The target is a response regulatory domain-containing protein from an unclassified Devosia.

Target sequence: MTTLAGKHILVLEDEYLLAMEVVDALEELGAVVVGPAHRIDVALGLLDGSRMDAALLDVNIGGLPSTPVAKRLQDLGIPIVYATGYGVQADVAPGSAIIDKPYTLEQMSAALFTAINGR

Starting nanobody, numbered sequentially along the chain: QVQLQESGGGLVQAGGSLKLSCTASGLTIEYKQMGWFRQIARKKREFVASITPDLGITNYLDSVKGRFIISRDDAKNTLYLQMNSLKPEDTAVYYCAASFNFSPRPRESKADYWGQGTQVTVSS

Predicted starting complex, target first:
């Protein structure tokens, strides 16, 4: 519990089993998970009133781009790590961290750590 | 300012029913995991029931399953607990809770906001 301890991390991922694995890994690293949200409207609702240190966003949620959530996070100054599918081109904010699916939990945690601390 | 306000507690005879309400202000319950906990005197607060926002999954303490029904009215920003076939062992202070963490195994430590509690007393 050394790299993400006490950090509040939003998870937006429509694939249920992956979301649960991500939550388990983040909690083992000491993070406080916000969500996981499986829909864009739920993620937007969580941004009101929750402390947020970083977000892990799937680029595409149920066939829709996660862009509305990303824009709100950018307006709030919250760093984003995008997860993209193999071969999928995505319109992500310049300078955002991107990890490719399938990713390891080490790749995910390192990207989040860098996004929070390496600005 | 977030507030959760419970109502509907009281004294009831064994076998009776009560319906608890929890109305939120400063917080939209539609996008939160909502739940009920209870504290029996001199014991730790225990989980009673929860409902998730995006899938509507309900969970219940085994001893209340089939007797208690959690529900929500998002338009009224209100959470409910219908308590049927009440037993003296159900006597407790009941607390409404809201969480930004949607754990399938809700825990007291995961709740972000709490109500003041409402007393339920079941006489034998």
């Amino acid at each position: 519990m050394t790299t993400l301890a006490g950090k509040h991390i939003l998870v937006l991922e429509d694939e249920y089993l992956l979301a649960m694995e991500v939550v388990d890994a983040l909690e083992e690293l000491g993070a406080v998970v916000v969500g996981p949200a499986h829909r864009i409207d739920v993620a937007l609702g969580l941004l009101d009133g929750s402390r947020m240190d970083a977000a892990l966003l799937d680029v595409n949620i149920g066939g829709l781009p996660s862009t509305p959530v990303a824009k709100r996070l950018q307006d709030l100054g919250i760093p984003i790590v995008y997860a993209t599918g193999y071969g999928v081109q995505a319109d992500v904010a310049p300078g955002s961290a991107i990890i490719d699916k399938p990713y390891t939990l080490e790749q995910m945690s390192a990207a989040l750590f860098t996004a929070i601390n390496g600005r | 300012q977030v507030q959760l306000q419970e109502s509907g507690g009281g004294l009831v005879q064994a076998g009776g029913s009560l319906k608890l309400s929890c109305t939120a202000s400063g917080l939209t319950i539609e996008y939160k995991q909502m739940g009920w906990f209870r504290q029996i005197a001199r014991k730790k607060r225990e989980f009673v029931a929860s409902i998730t926002p995006d899938l509507g999954i309900t969970n219940y303490l085994d001893s209340v399953k089939g007797r208690f029904i959690i529900s929500r009215d998002d338009a009224k920003n209100t959470l409910y607990l219908q308590m049927n076939s009440l037993k003296p062992e159900d006597t407790a202070v009941y607390y409404c809770a809201a969480s930004f963490n949607f754990s399938p195994r809700p825990r007291e430590s995961k709740a972000d906001y709490w109500g003041q509690g409402t007393q339920v007393t079941v006489s034998s």

All structures and binding outcomes here are computed predictions, not measurements.

If K32Y/D54E/F100R/P106M is tested, it should come out far ahead of the starting nanobody. In CDR1, K32 only grazes the target, whereas Y32 rests on target L46 and hydrogen-bonds to D48. In CDR2, the longer E54 extends its packing to target A37 and R39 and bonds to the backbone of H38 and R39. In CDR3, R100 keeps the backbone pairing with target G35 and reaches the backbone of R51, while position 106 makes no lasting contact either way. Elsewhere, binder E30 gains a salt bridge to target R39, and binder Y113 gains hydrogen bonds to target D48 and S50. No single edit can take the credit, and all four carry forward into the template, the best design so far.

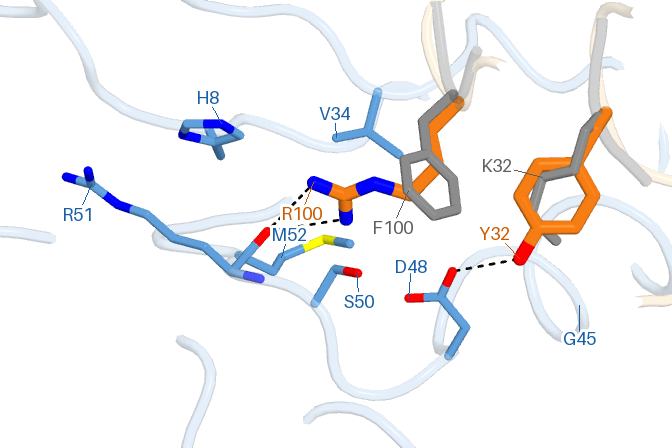
F100R and K32Y near target V34, D48 and R51, with old side chains in gray, new ones in orange and target residues in blue. These views use one predicted model apiece and draw its polar contacts as dashes; some don't hold up in repeat predictions, and the text doesn't count them.

All told, the Y31E/R100K/N101S/F102L variant is predicted to bind far more weakly than the template. It cannot be placed reliably on the target, so only the old contacts offer clues. Binder Y31 lies against target D41, V42 and G45, where a glutamate might be repelled by D41, though the other edits could matter as well. The template stays.

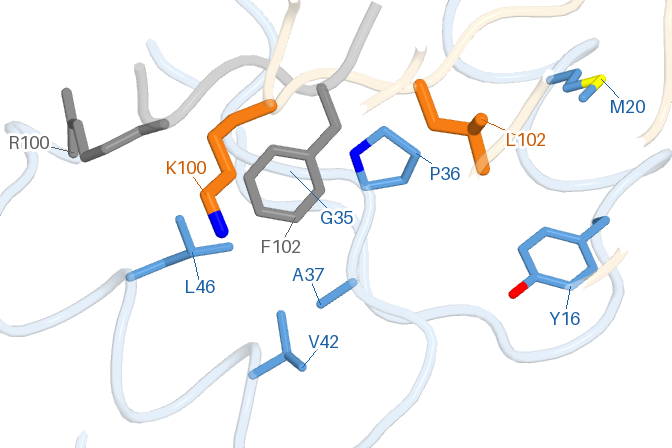
F102L and R100K with target G35, P36, V42 and L46.

Y113S, compared with the template, produces about equivalent predicted binding. The short serine gives up the tyrosine's hydrogen bonds to target D48 and S50 and finds nothing in their place. Those bonds apparently add little, perhaps because water serves these polar groups nearly as well. Y113 is retained.

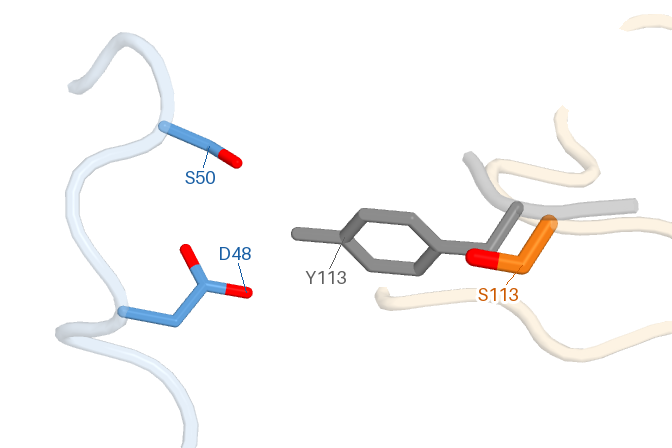
Y113S beside target D48 and S50.

The Y31R/Y32G/N101E/Y113Q variant is expected to engage the target far less strongly than the template does. No dependable binding arrangement emerges. The edits remove the CDR1 rings that cover the target helix from D41 to L46, and put a negative charge where binder N101 bonds to the backbone of target V33. Either could hurt, and none of the edits is kept.

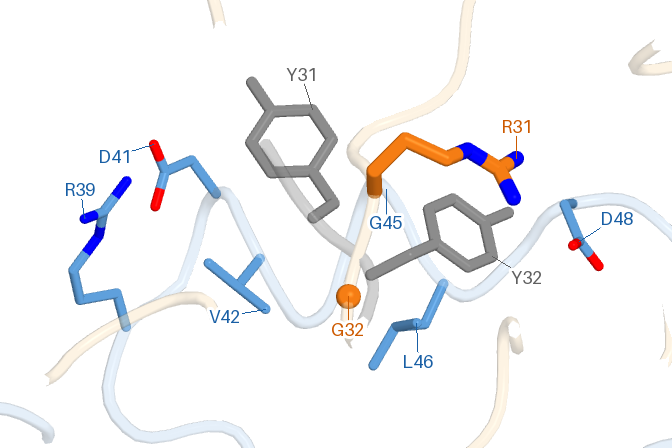
Y31R and Y32G, overlaid on the template's pose, with target D41, V42, L46 and D48.

On its own, F102L should come out ahead of the template. Leucine preserves the backbone hydrogen bond to target G35 and still nestles against G35, P36 and L46. Its contact with target V42 goes, as does the bond from binder N101 to target V33. Lost contacts do not explain a gain, but a smaller nonpolar side chain may fit more comfortably. This edit was also part of an earlier losing combination, which shows how a group can hide a useful change. F102L joins the template.

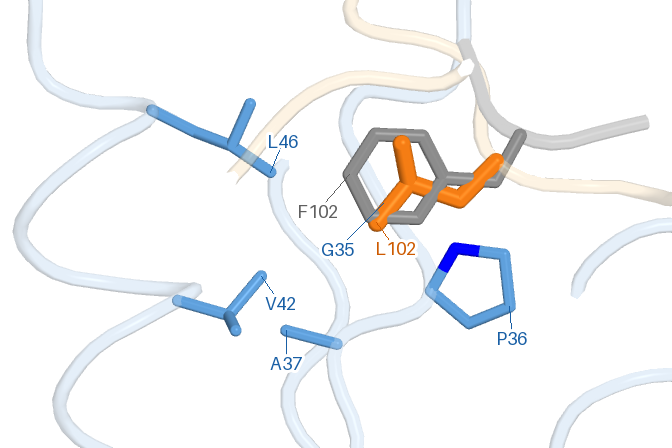
F102L among target G35, P36, V42 and L46.

The R100W variant binds far more weakly in the predictions, with no convincing placement on the target. The template's arginine lies along target V34 and L46 and donates a hydrogen bond to the backbone of R51. The starting nanobody docks with phenylalanine here, so an aromatic ring is allowed, and tryptophan's greater bulk is the likelier problem. R100 stays.

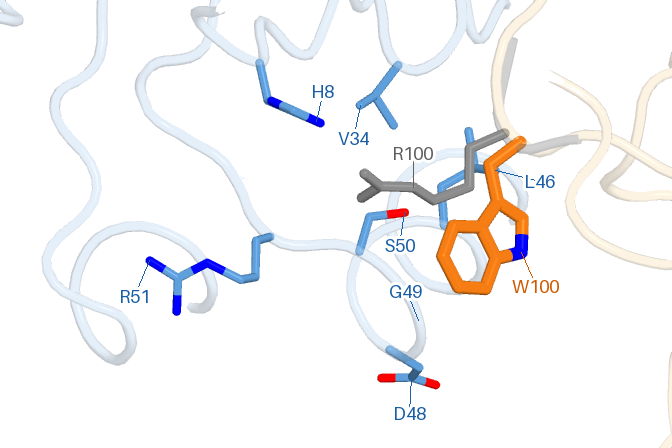
R100W with target V34, L46, S50 and R51.

Y32W/E54P/I57T/S103Y gives much looser modelled binding than the template. W32 still touches target L46 but loses the bond to D48. P54 keeps only a contact with target R39, giving up the hydrogen bonds to that loop, and T57 no longer reaches target Y16. Y103 does settle against target M20 and V23, but the losses seem to outweigh this, and the variant is dropped.

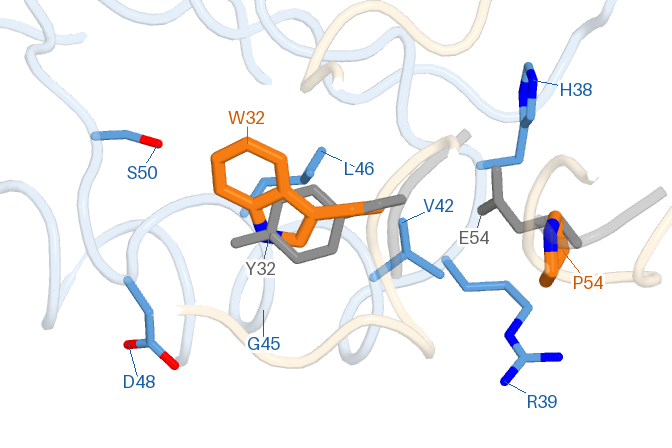
E54P and Y32W with target H38, R39, L46 and D48.

The E54Y variant is predicted to engage the target far less strongly than the template does. Its bound position is too uncertain to read contacts from. Binder E54 fits against target A37, H38, R39 and V42, and a carboxylate is well suited to accepting hydrogen bonds from backbone amides. A large, neutral ring probably cannot do that job, so E54 remains.

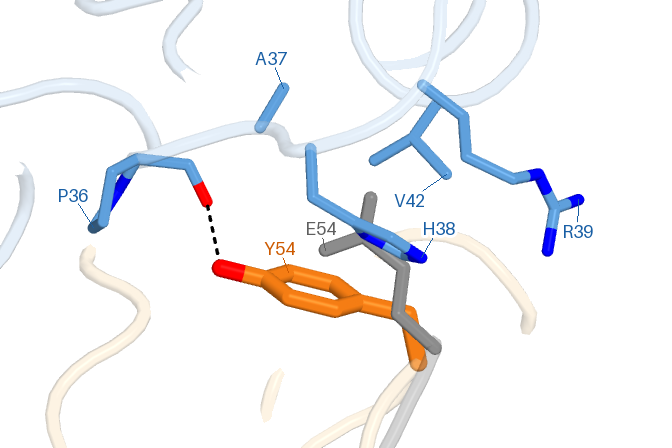
E54Y beside target A37, H38, R39 and V42.

If E54D/R100L/L102F/S103R is tested, it should fall far behind the template. R103 forms salt bridges with target D24 and E27, but D54 loses touch with target A37, and L100 cannot bond to the backbone of target R51. L102F undoes an earlier gain, and binder Y32 and Y113 both let go of target D48. Whatever the salt bridges contribute, it does not rescue the set, and the template holds.

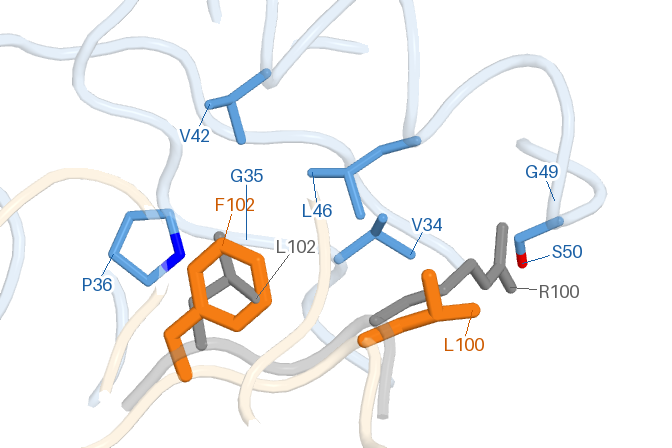
R100L and L102F with target V34, G35, P36 and L46.

All told, the N101P variant is expected to bind far more weakly. It finds no well-defined seat on the target. In the template, binder N101 hydrogen-bonds to target E27 and sits between the residues whose backbones pair with target G35. Proline removes the polar side chain and restricts the backbone, which may spoil that pairing. N101 is kept.

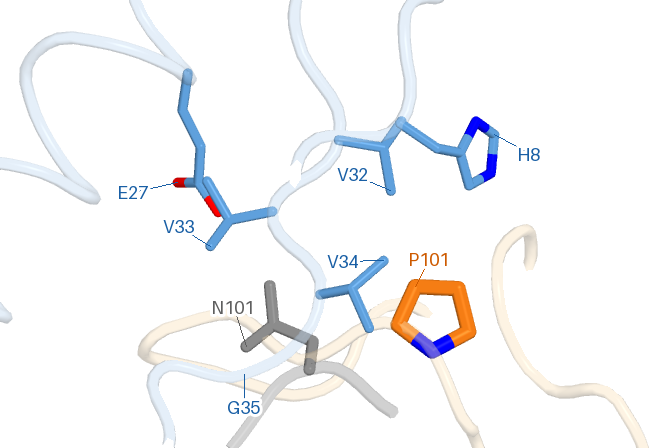
N101P near target E27, V33, V34 and G35.

E54V, set against the template, produces far looser predicted binding. The complex is again uncertain. Valine is small where tyrosine was large, yet both fare badly, which suggests that the target's H38–R39 backbone needs a well-placed hydrogen-bond acceptor more than a nonpolar neighbor. The edit is discarded.

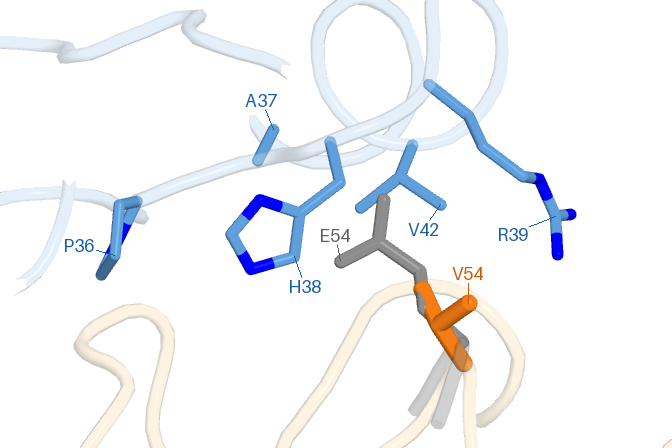
E54V, overlaid on the template's pose, with target H38, R39 and V42.

The L102Q variant is modelled as engaging the target less strongly than the template does. Glutamine holds the backbone bond to target G35 and the packing against G35 and P36, but loses L46. Binder N101 regains its bond to target V33, while binder E54 slips off target A37. A polar amide seems a poorer match for this nonpolar patch, and L102 stays.

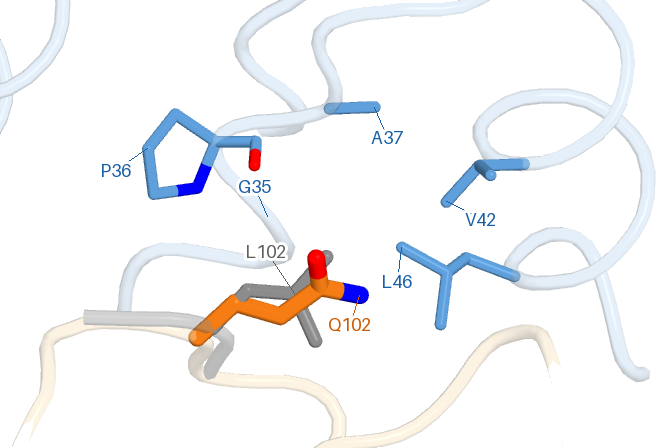
L102Q among target G35, P36, A37 and L46.

If Y31L is tested, it should land far behind the template. Leucine still meets target V42 and G45 but no longer reaches D41. The effect spreads to CDR2, where binder E54 loses target A37 and binder I57 loses target Y16. An unfavorable approach of binder E30 to target D41 also disappears, without making up the difference. The broad tyrosine ring may help seat the whole nanobody, and it remains in place.

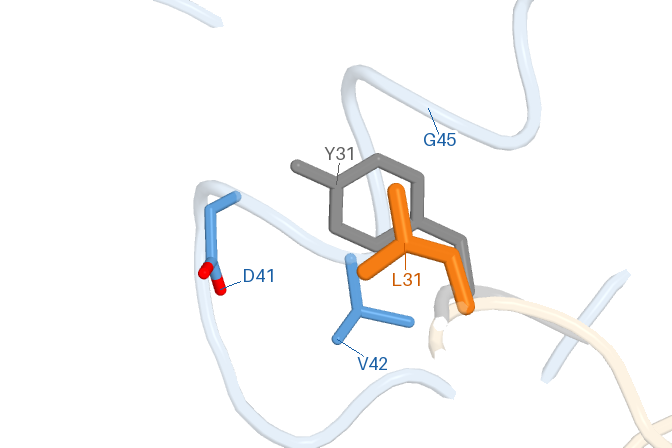
Y31L against target D41, V42 and G45.

All told, the E54L/I57T/R100G/L102Q variant is computed to bind far more weakly, and where it would sit on the target is unclear. Leucine at binder position 54 lacks the carboxylate that grips the backbone of target H38 and R39. Glycine at 100 has no side chain to lay along target V34 and L46, and threonine shortens the residue that touches target Y16. L102Q was already a setback by itself. Several losses probably add up here, and the template is unchanged.

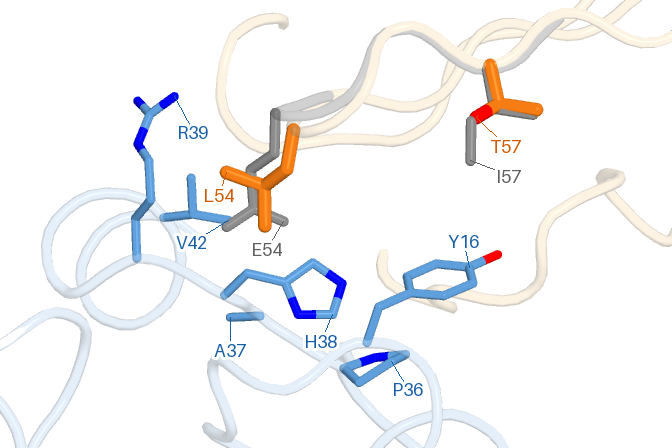
E54L and I57T, overlaid on the template's pose, with target Y16, H38, R39 and V42.

L55Y, compared with the template, gives much the same predicted binding. Binder L55 touches target Y16, and tyrosine keeps that contact while adding target H38. The extra contact brings no clear benefit, so this position appears to have room for a ring without needing one. The template keeps L55.

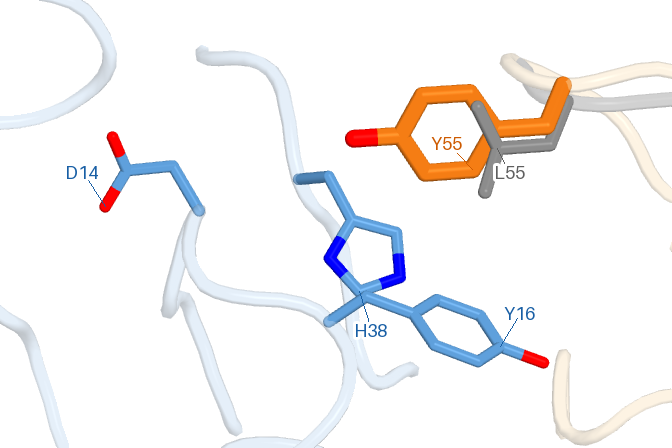
L55Y with target D14, Y16 and H38.

The Y31L/I57L/L102I/P104G variant is expected to engage the target far less strongly than the template does. The modelled complex is too doubtful to show new contacts. Y31L alone was very costly and could be enough to explain this. The swaps between leucine and isoleucine also reshape the side chains facing target Y16 and P36, and glycine may loosen CDR3 where binder P104 brushes target Y16 and M20. Their separate effects are unknown, and none of the edits carries forward.

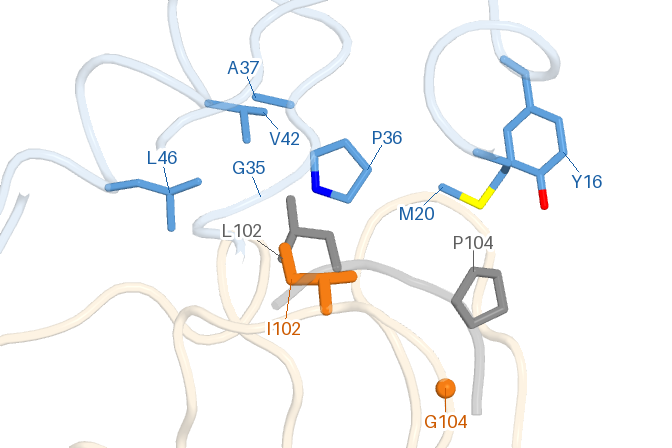
L102I and P104G with target Y16, M20, P36 and L46.

If E54D/R100F/S103R/S109E is tested, it should come out roughly level with the template. Binder D54 loses target A37 but still hydrogen-bonds to H38 and R39. F100 keeps its backbone paired with target G35 and leans on V32 and V34, giving up L46 and R51. R103 gains packing against target M20 and a salt bridge to D24, while position 109 has no persistent contact before or after. Elsewhere, binder P104 meets target Y16, and binder Y32 and Y113 lose their hydrogen bonds to the target. Gains and losses may be cancelling, and the template stays.

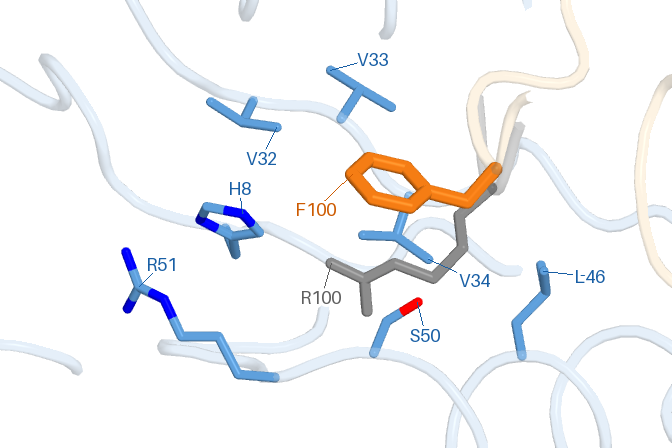
R100F with target V32, V34, L46 and R51.

All told, the S103R variant is predicted to bind more strongly than the template. Serine only skims target M20, V23, G35 and P36. Arginine is long enough to lie against M20 and bring its positive charge to D24 on the same target helix, forming a salt bridge. Turning a nearly idle position into both a nonpolar and a charged contact probably accounts for the gain, which the earlier combinations containing this edit did not reveal. S103R is kept.

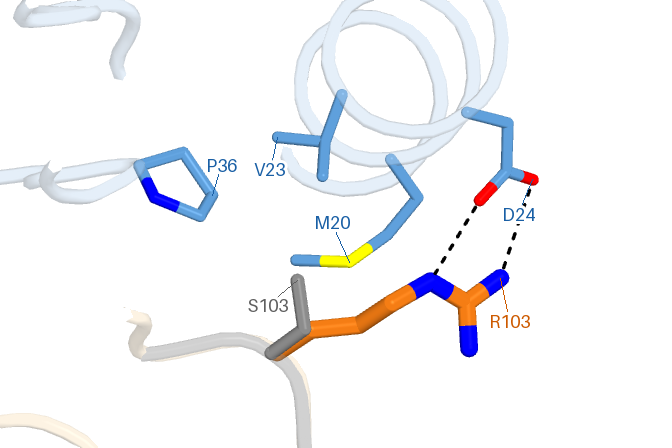
S103R with target M20, V23, D24 and P36.

The best design overall is the starting nanobody with K32Y/D54E/F100R/F102L/S103R/P106M. Its interface is modelled with confidence, and its predicted binding is far better than at the start.

Final sequence: QVQLQESGGGLVQAGGSLKLSCTASGLTIEYYQMGWFRQIARKKREFVASITPELGITNYLDSVKGRFIISRDDAKNTLYLQMNSLKPEDTAVYYCAASRNLRPRMRESKADYWGQGTQVTVSS

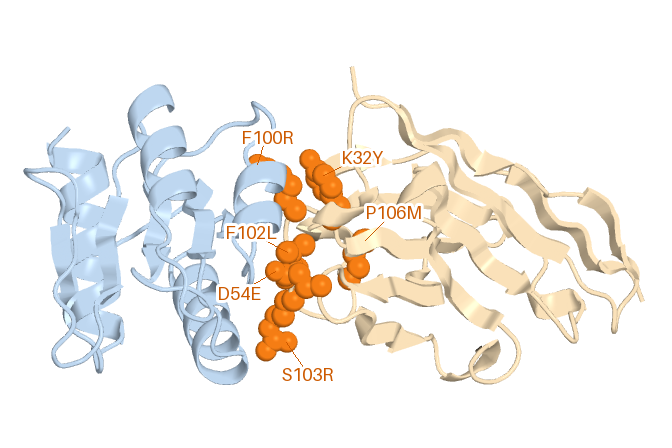
The whole final complex, with the target in pale blue, the binder in pale orange and the side chains that differ from the start as orange spheres.

The predictions favor a binder whose CDR3 backbone pairs with target G35 through positions 100 and 102. Position 102 does best with a medium-sized nonpolar side chain against target P36 and L46, with leucine ahead of both phenylalanine and glutamine. Position 100 accommodates arginine or phenylalanine, and arginine at 103 adds a useful grip on target M20 and D24. Further along that helix, target E27 is met in the final design by binder N101 and R107.

Outside CDR3, the models favor an acidic side chain at binder position 54 for the backbone of target H38 and R39, and tyrosine at 31 over target D41, V42 and G45. Tyrosine at 32 suits target L46 and D48, although its contribution was never isolated. Binder positions 55 and 113 look more forgiving. The changes to avoid, going by the predictions, are valine or tyrosine at 54, leucine at 31, tryptophan at 100, proline at 101 and a polar amide at 102.